Designing a minibinder against Malassezia cytidine deaminase

This site on cytidine deaminase from Malassezia is made entirely of loops, in which aromatic rings and prolines lie among polar and acidic side chains. A binder has to cover the nonpolar surfaces while leaving the polar groups with partners, either water or hydrogen-bonding groups of its own.

Target sequence: MTDGTPLLEAASQAKELSYSPYSTFRVGCAALLEDGTIVQGANIENASYSVAVCAERSTLLRIKLDTRWRGQRILAMAVSSDIPNAPCTPCGVCRQAMREFCEMSMPVYFPTGQWRPGEQVLSLTLEQLLPSSFGPEALC

The starting design, a helical minibinder of 93 residues: HESLVDRFFRALDALLDRGDYEGALRLYEEVRASPEAEEIRDRIGERILERAEGASKDEKAALFAFLYQVFHMQPGSRMVIKALRDLLKELNQ

Predicted starting complex, target first:
């Protein structure tokens, strides 16, 4: 998919799936599979320590737990958040989860919260995410 | 004779002054399990909001991301939650 717009729109729309009653901060994620399917996920907050699930991991869990999807390559991912003017890059836990299941050449797109169709977005490969933000910087 | 809390905030300010948000989070990681961490969480939200006052939108976004990670590691702090909500609203004005 050369346009990328459907994936970006899916990530933005996925913020509606968020369970974020505490911070009100929503993060949406979308992943494009080989068969053209786009799978969405969102952050799931929890009042109890260490139980929360980030949008990227929730998306990967959905993919890996579904027999239709679990064997497919993930061609691209997109992550959108409620930060209007900056990308929301994944934390180290999420980057490590992506490293387990995704190719190093996979593009990841980071529309800002106020992104509109037609606007350019930050694009990084998984390889670029790992060197530029290895472990400690990822904040988990 | 400086308390752990005072040392934390002095070091935090120095890191944030130079834009070292990764260092700030590592600093918090080091103390989060200590008995003093509850007082740090009670005060860190207000500290971040003070820094955000008059800051550029880029700086506010970075401060929000830092505070969100503090919340993520220990989500039960009312003071951190309030600060997150306030700063998010300001970012989206």

All structures and binding effects described here are computed predictions, and none has been measured. Each mutant is made from, and compared with, the best design so far, called the parent.

1. Binder Leu88, on helix 5, rests against target Phe25 and Asp82. What does Leu88Val do? Prediction: It is expected to hurt binding badly, and the parent stays. The mutant cannot be placed reliably on the target, so its contacts are unknown. Valine is shorter and less suited to a helix, and may fail to reach Phe25.

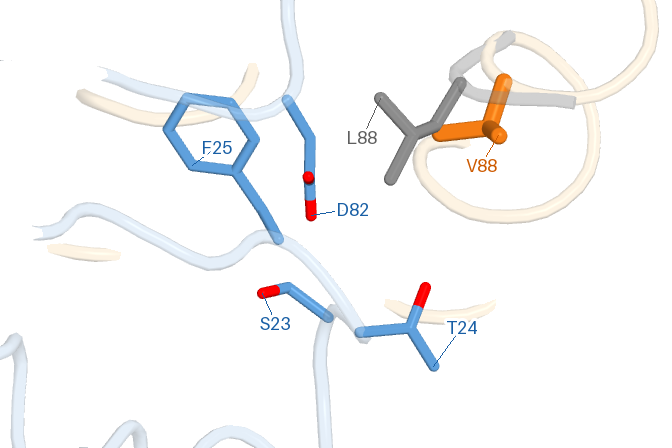
Leu88Val is overlaid on the parent's pose near target Phe25 and Asp82, with the old side chain gray, the new one orange and target residues blue. Dashes in these pictures mark polar contacts in a single prediction; the description keeps to bonds found in a majority of the models.

2. Binder Glu22, on helix 2, has no consistent target contact, while Asn92, on helix 5, hydrogen-bonds to the backbone of target Asp82 and lies against Pro84. How do Glu22Arg and Asn92Tyr fare together? Prediction: The pair is expected to hurt and is dropped. No dependable complex emerges. Tyrosine may be unable to reproduce the small amide's hydrogen bond, though either mutation could be responsible.

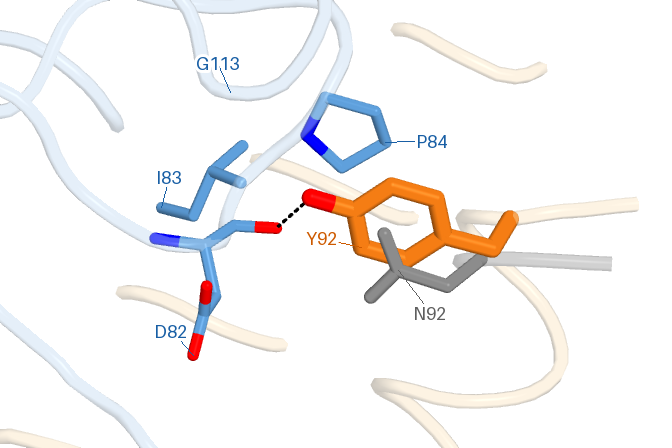
Asn92Tyr is shown with target Asp82, Ile83 and Pro84.

3. Binder Gln69, on helix 4, lacks a steady target partner, and Leu88 meets target Phe25 and Asp82. What follows from Gln69His with Leu88Tyr? Prediction: This mutant is expected to hurt greatly and is discarded. Its placement is uncertain. If position 88 is the cause, it may need leucine's shape, since neither a smaller nor a larger side chain has served.

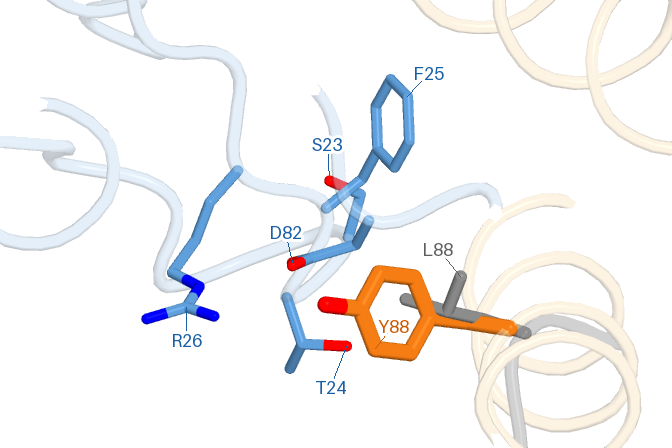
Leu88Tyr is superimposed on the parent's pose beside target Phe25, Arg26 and Asp82.

4. Neither Glu22 nor Arg26, on binder helix 2, holds a lasting target contact. What is the effect of Glu22Tyr plus Arg26Glu? Prediction: Together they are expected to hurt, so neither is kept. There is no trustworthy pose, and the parent's contacts do not explain the loss. An altered charge pattern along the helix is one possibility.

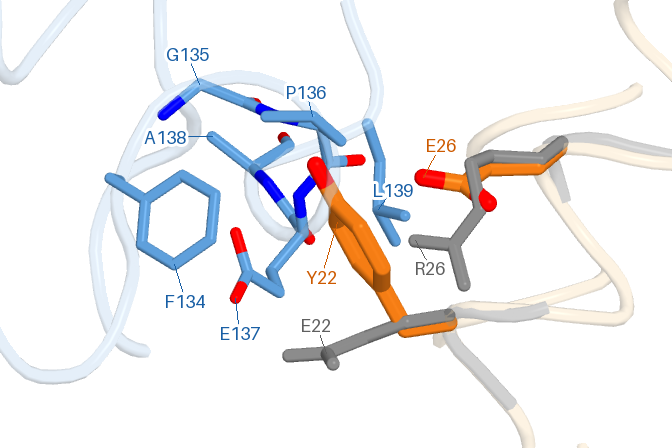
Glu22Tyr and Arg26Glu are laid onto the parent's pose near target Phe134 through Leu139.

5. Binder Arg26 has no regular partner on the target. What happens with Arg26Lys alone? Prediction: Binding is expected to be essentially unchanged, and the parent is retained. Lysine finds no steady contact either, and one long, positive side chain probably stands in for the other.

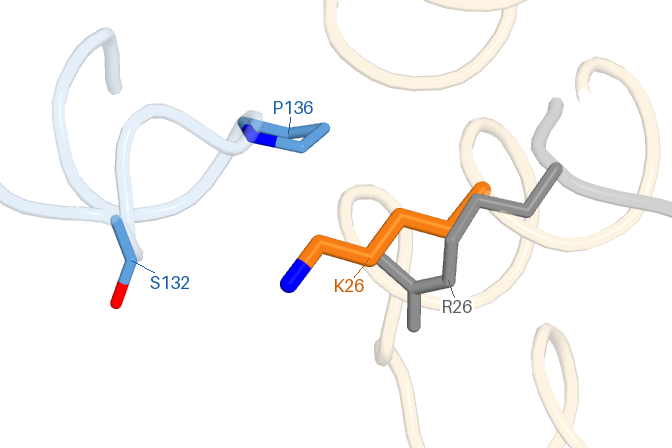
Arg26Lys appears with target Ser132 and Pro136.

6. Binder Leu91, on helix 5, lies against target Pro84. How does Leu91Gly compare? Prediction: The mutation is expected to hurt severely, and leucine stays. No reliable binding arrangement is found. Glycine offers no side chain to cover the proline ring and may also loosen the end of the helix.

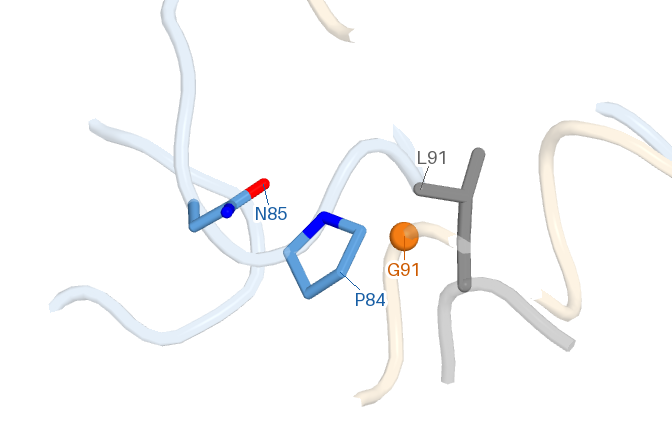
Leu91Gly is shown beside target Pro84 and Asn85.

7. Binder Glu22 makes no persistent contact with the target. What does Glu22Asp do? Prediction: It is expected to be about neutral and is not carried forward. Aspartate only grazes target Gly135 and Pro136. The charge is preserved, and so faint a contact probably adds little.

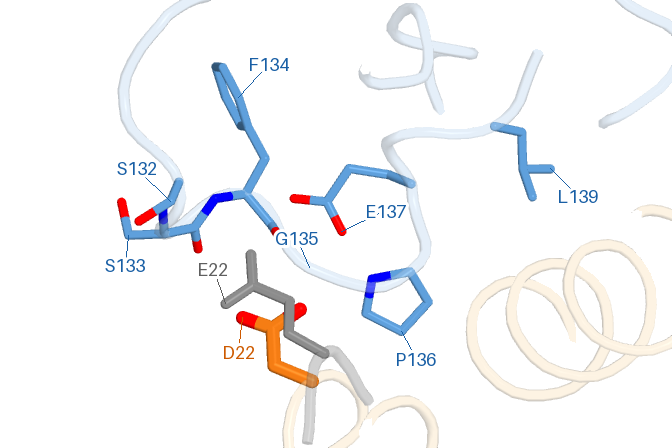
Glu22Asp is drawn with target residues including Gly135 and Pro136.

8. Binder Leu25, on helix 2, has no steady target contact, and Leu84, on helix 5, just brushes target Ser23. What comes of Leu25Ser with Leu84Asp? Prediction: The combination is expected to hurt a great deal and is set aside. Its contacts cannot be assigned. Replacing leucines with short polar residues may weaken the binder's own helical packing, but the two effects cannot be separated.

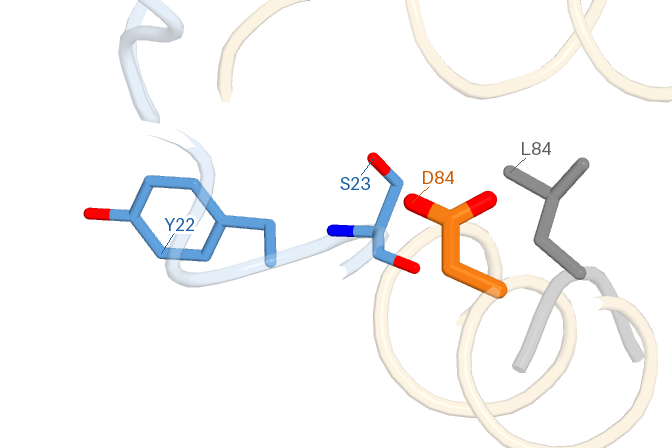
Leu84Asp is overlaid on the parent's pose near target Tyr22 and Ser23.

9. Binder Lys57, on helix 4, leans on target Asn85 and hydrogen-bonds to it through its own backbone, while binder Arg26 has no stable contact. How do Arg26Leu and Lys57Thr fare? Prediction: They are expected to hurt, leaving the parent in place. The bound position is unresolved. Threonine branches close to the backbone and might disturb the hydrogen bond, although Arg26Leu could also contribute.

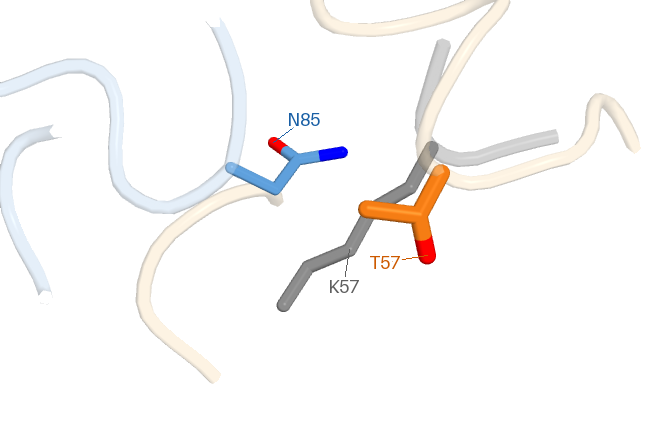
Lys57Thr is shown with target Asn85.

10. Binder Ala61, on helix 4, lightly touches target Ile83, Asn85 and Ala86. What does Ala61Met do? Prediction: Methionine is expected to hurt sharply and is not adopted. No convincing complex results. The likely reason is crowding, since a light contact need not mean there is space to fill.

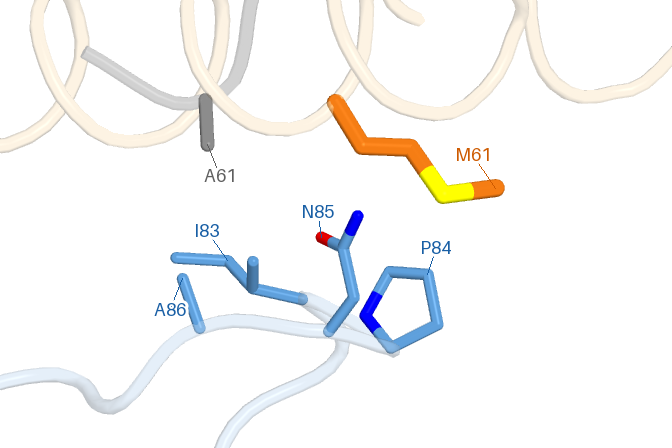
Ala61Met appears beside target Ile83 through Ala86.

11. Binder Ala61 skims that same target loop, and Pro75, in a binder loop, sits against target Tyr49. What about Ala61His with Pro75Thr? Prediction: This pair is expected to hurt heavily, and both are dropped. The mutant has no well-defined pose. Histidine may crowd the target as methionine seems to, and losing proline may loosen the binder loop, but neither effect is isolated.

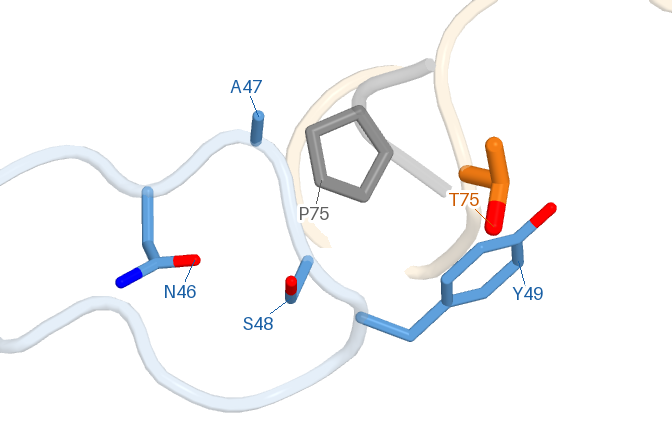
Pro75Thr is laid onto the parent's pose beside target Asn46 through Tyr49.

12. Binder Ile81, on helix 5, contacts target Tyr22. How does Ile81Gln compare? Prediction: It is expected to help, and this mutant becomes the parent. Glutamine still lies against Tyr22. Binder Leu84 now settles against target Ser23, while binder Arg85 loses its hydrogen bond to the backbone of target Pro21. A flexible side chain with a polar tip may suit the tyrosine while letting the helix seat differently.

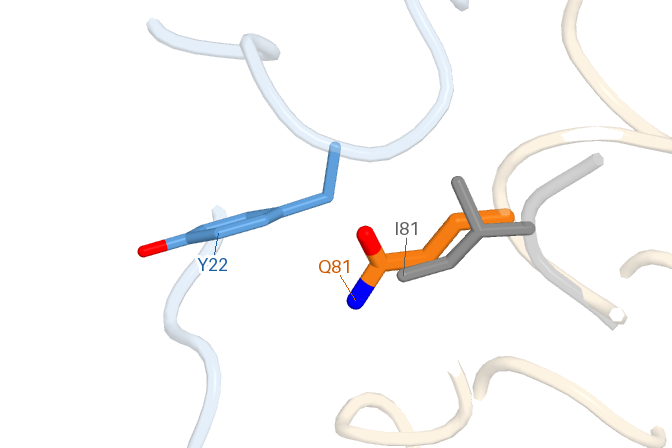
Ile81Gln is shown with target Tyr22.

13. In the new parent, binder Phe71, on helix 4, nestles against target Tyr22, Ser23 and Glu45. What follows from Phe71Met? Prediction: The swap is expected to hurt greatly, so phenylalanine remains. New contacts cannot be read with confidence. Methionine is also hydrophobic, which suggests that the ring's flat, rigid shape matters here.

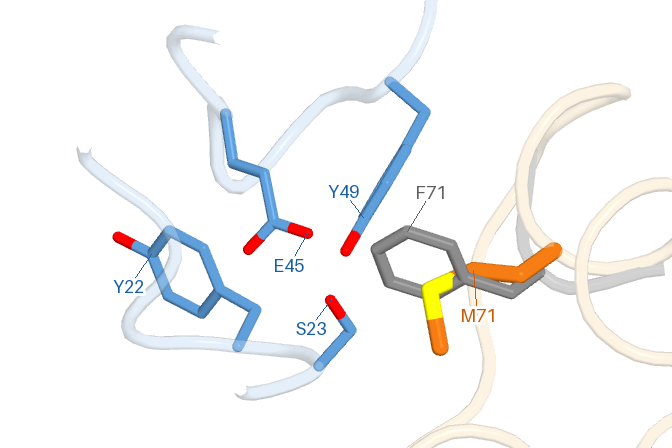
Phe71Met is drawn with target Tyr22, Ser23, Glu45 and Tyr49.

14. Binder Pro75 now rests on target Ala47, Ser48 and Tyr49. What does Pro75Leu do alone? Prediction: Leucine is expected to hurt badly and is rejected. The binder cannot be positioned with confidence. Proline probably both shapes the loop and fits compactly against the target, a role that neither leucine nor threonine would fill.

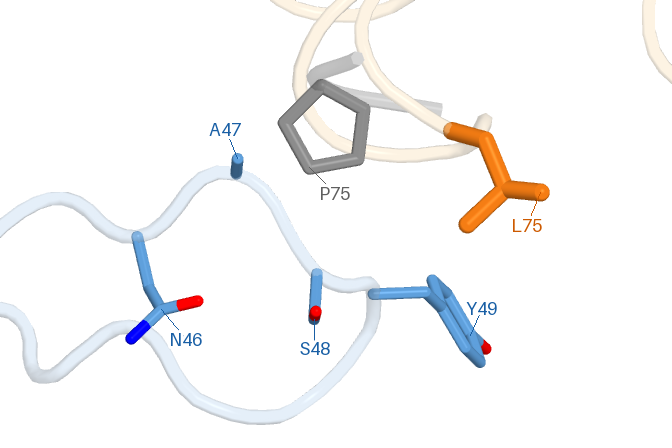
Pro75Leu is superimposed on the parent's pose near target Ala47, Ser48 and Tyr49.

15. Binder Glu22, on helix 2, and Ala65, on helix 4, both lack steady target contacts. What is the effect of Glu22Lys with Ala65Phe? Prediction: The pair is expected to help, and both join Gln81 in the parent. Lys22 has no consistent partner, whereas Phe65 reaches target Ile83 and Cys88. Added nonpolar packing is a plausible reason, although neither mutation is tested alone.

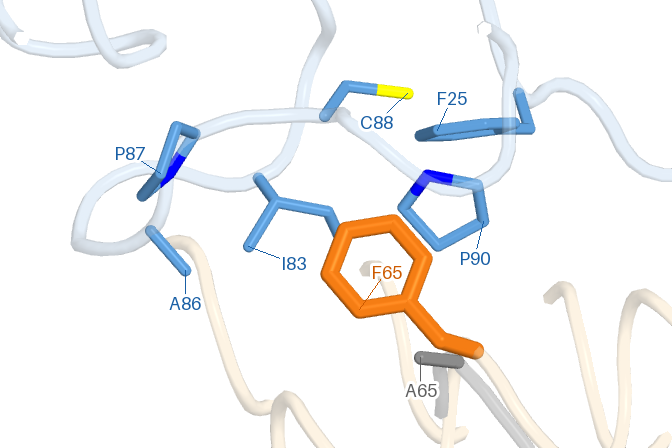
Ala65Phe appears among target residues including Phe25, Ile83 and Cys88.

16. Binder Lys57 touches target Asn85 and bonds to it through the binder backbone. How does Lys57Arg fare? Prediction: Arginine is expected to hurt, and lysine is kept. Both the packing and the hydrogen bond persist, so the contacts do not explain the loss. Positive charge alone appears insufficient.

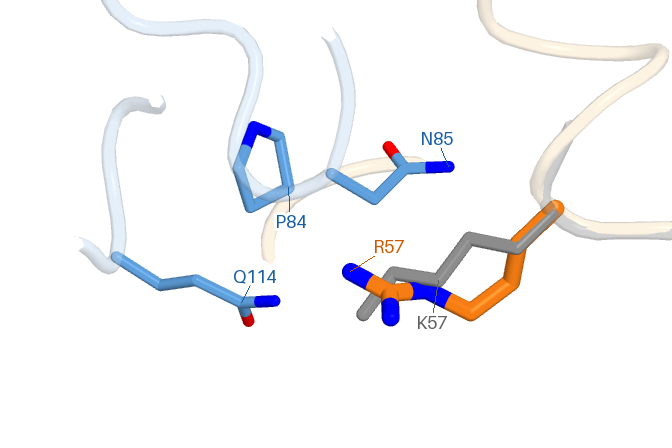
Lys57Arg is shown with target Pro84, Asn85 and Gln114.

17. Binder Gly76, in the loop next to Pro75, makes glancing contact with target Ala47. What does Gly76Ser do? Prediction: Serine is expected to help and is carried forward. It too only brushes Ala47, so no new contact accounts for the gain. Being less flexible than glycine, it may steady the loop.

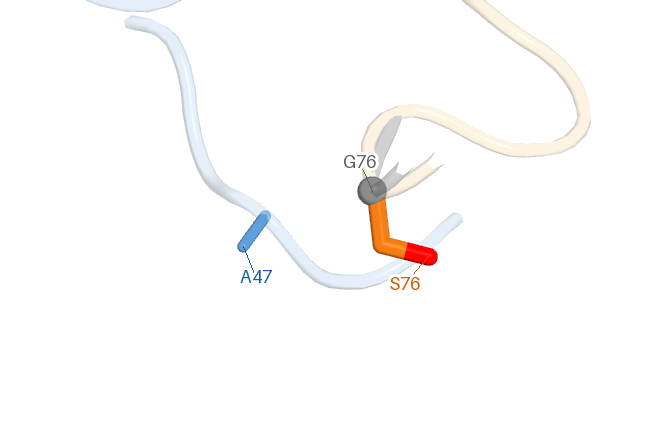
Gly76Ser is drawn beside target Ala47.

The best design overall carries Glu22Lys, Ala65Phe, Gly76Ser and Ile81Gln. It is predicted to bind far better than the starting design, and its interface is modelled with confidence.

Final sequence: HESLVDRFFRALDALLDRGDYKGALRLYEEVRASPEAEEIRDRIGERILERAEGASKDEKAALFFFLYQVFHMQPSSRMVQKALRDLLKELNQ

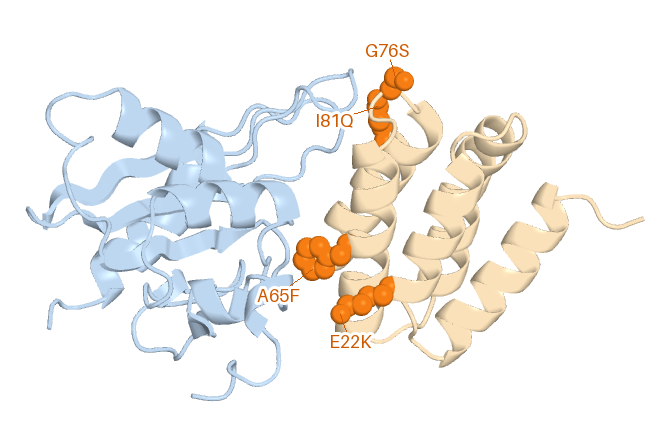
The final complex is shown with the target pale blue, the binder pale orange and the side chains that differ from the start as orange spheres.

Against this target, the predictions favor an aromatic face on binder helix 4. Phe64 covers target Phe25 and Ile83, Phe65 meets target Ile83 and Cys88, and Phe71 lies against target Tyr22, Ser23 and Glu45. Binder Tyr68 contacts target Ser23 and Phe25 and hydrogen-bonds to Glu45. On helix 5, they favor leucines at 84, 88 and 91, facing target Ser23, Phe25 and Pro84 respectively, and glutamine over isoleucine at 81, beside target Tyr22.

Polar groups complete the modelled interface. Binder Asp58 and the backbone of Lys57 bond to target Asn85, while binder Arg85 and Asn92 bond to the target backbone at Tyr22 and Asp82. Of the interface residues, Asp58, Phe64, Tyr68 and Arg85 are never varied, so their roles rest on contacts alone. The binder loop does best with proline at 75 and serine at 76, and position 61 with its small alanine.

The predictions argue against shortening Leu88 or Leu91, adding bulk at 61, giving up the rings of Phe71 or Pro75, and exchanging Lys57 for arginine. At positions 22 and 26, away from the main interface, swaps that preserve charge are expected to make little difference.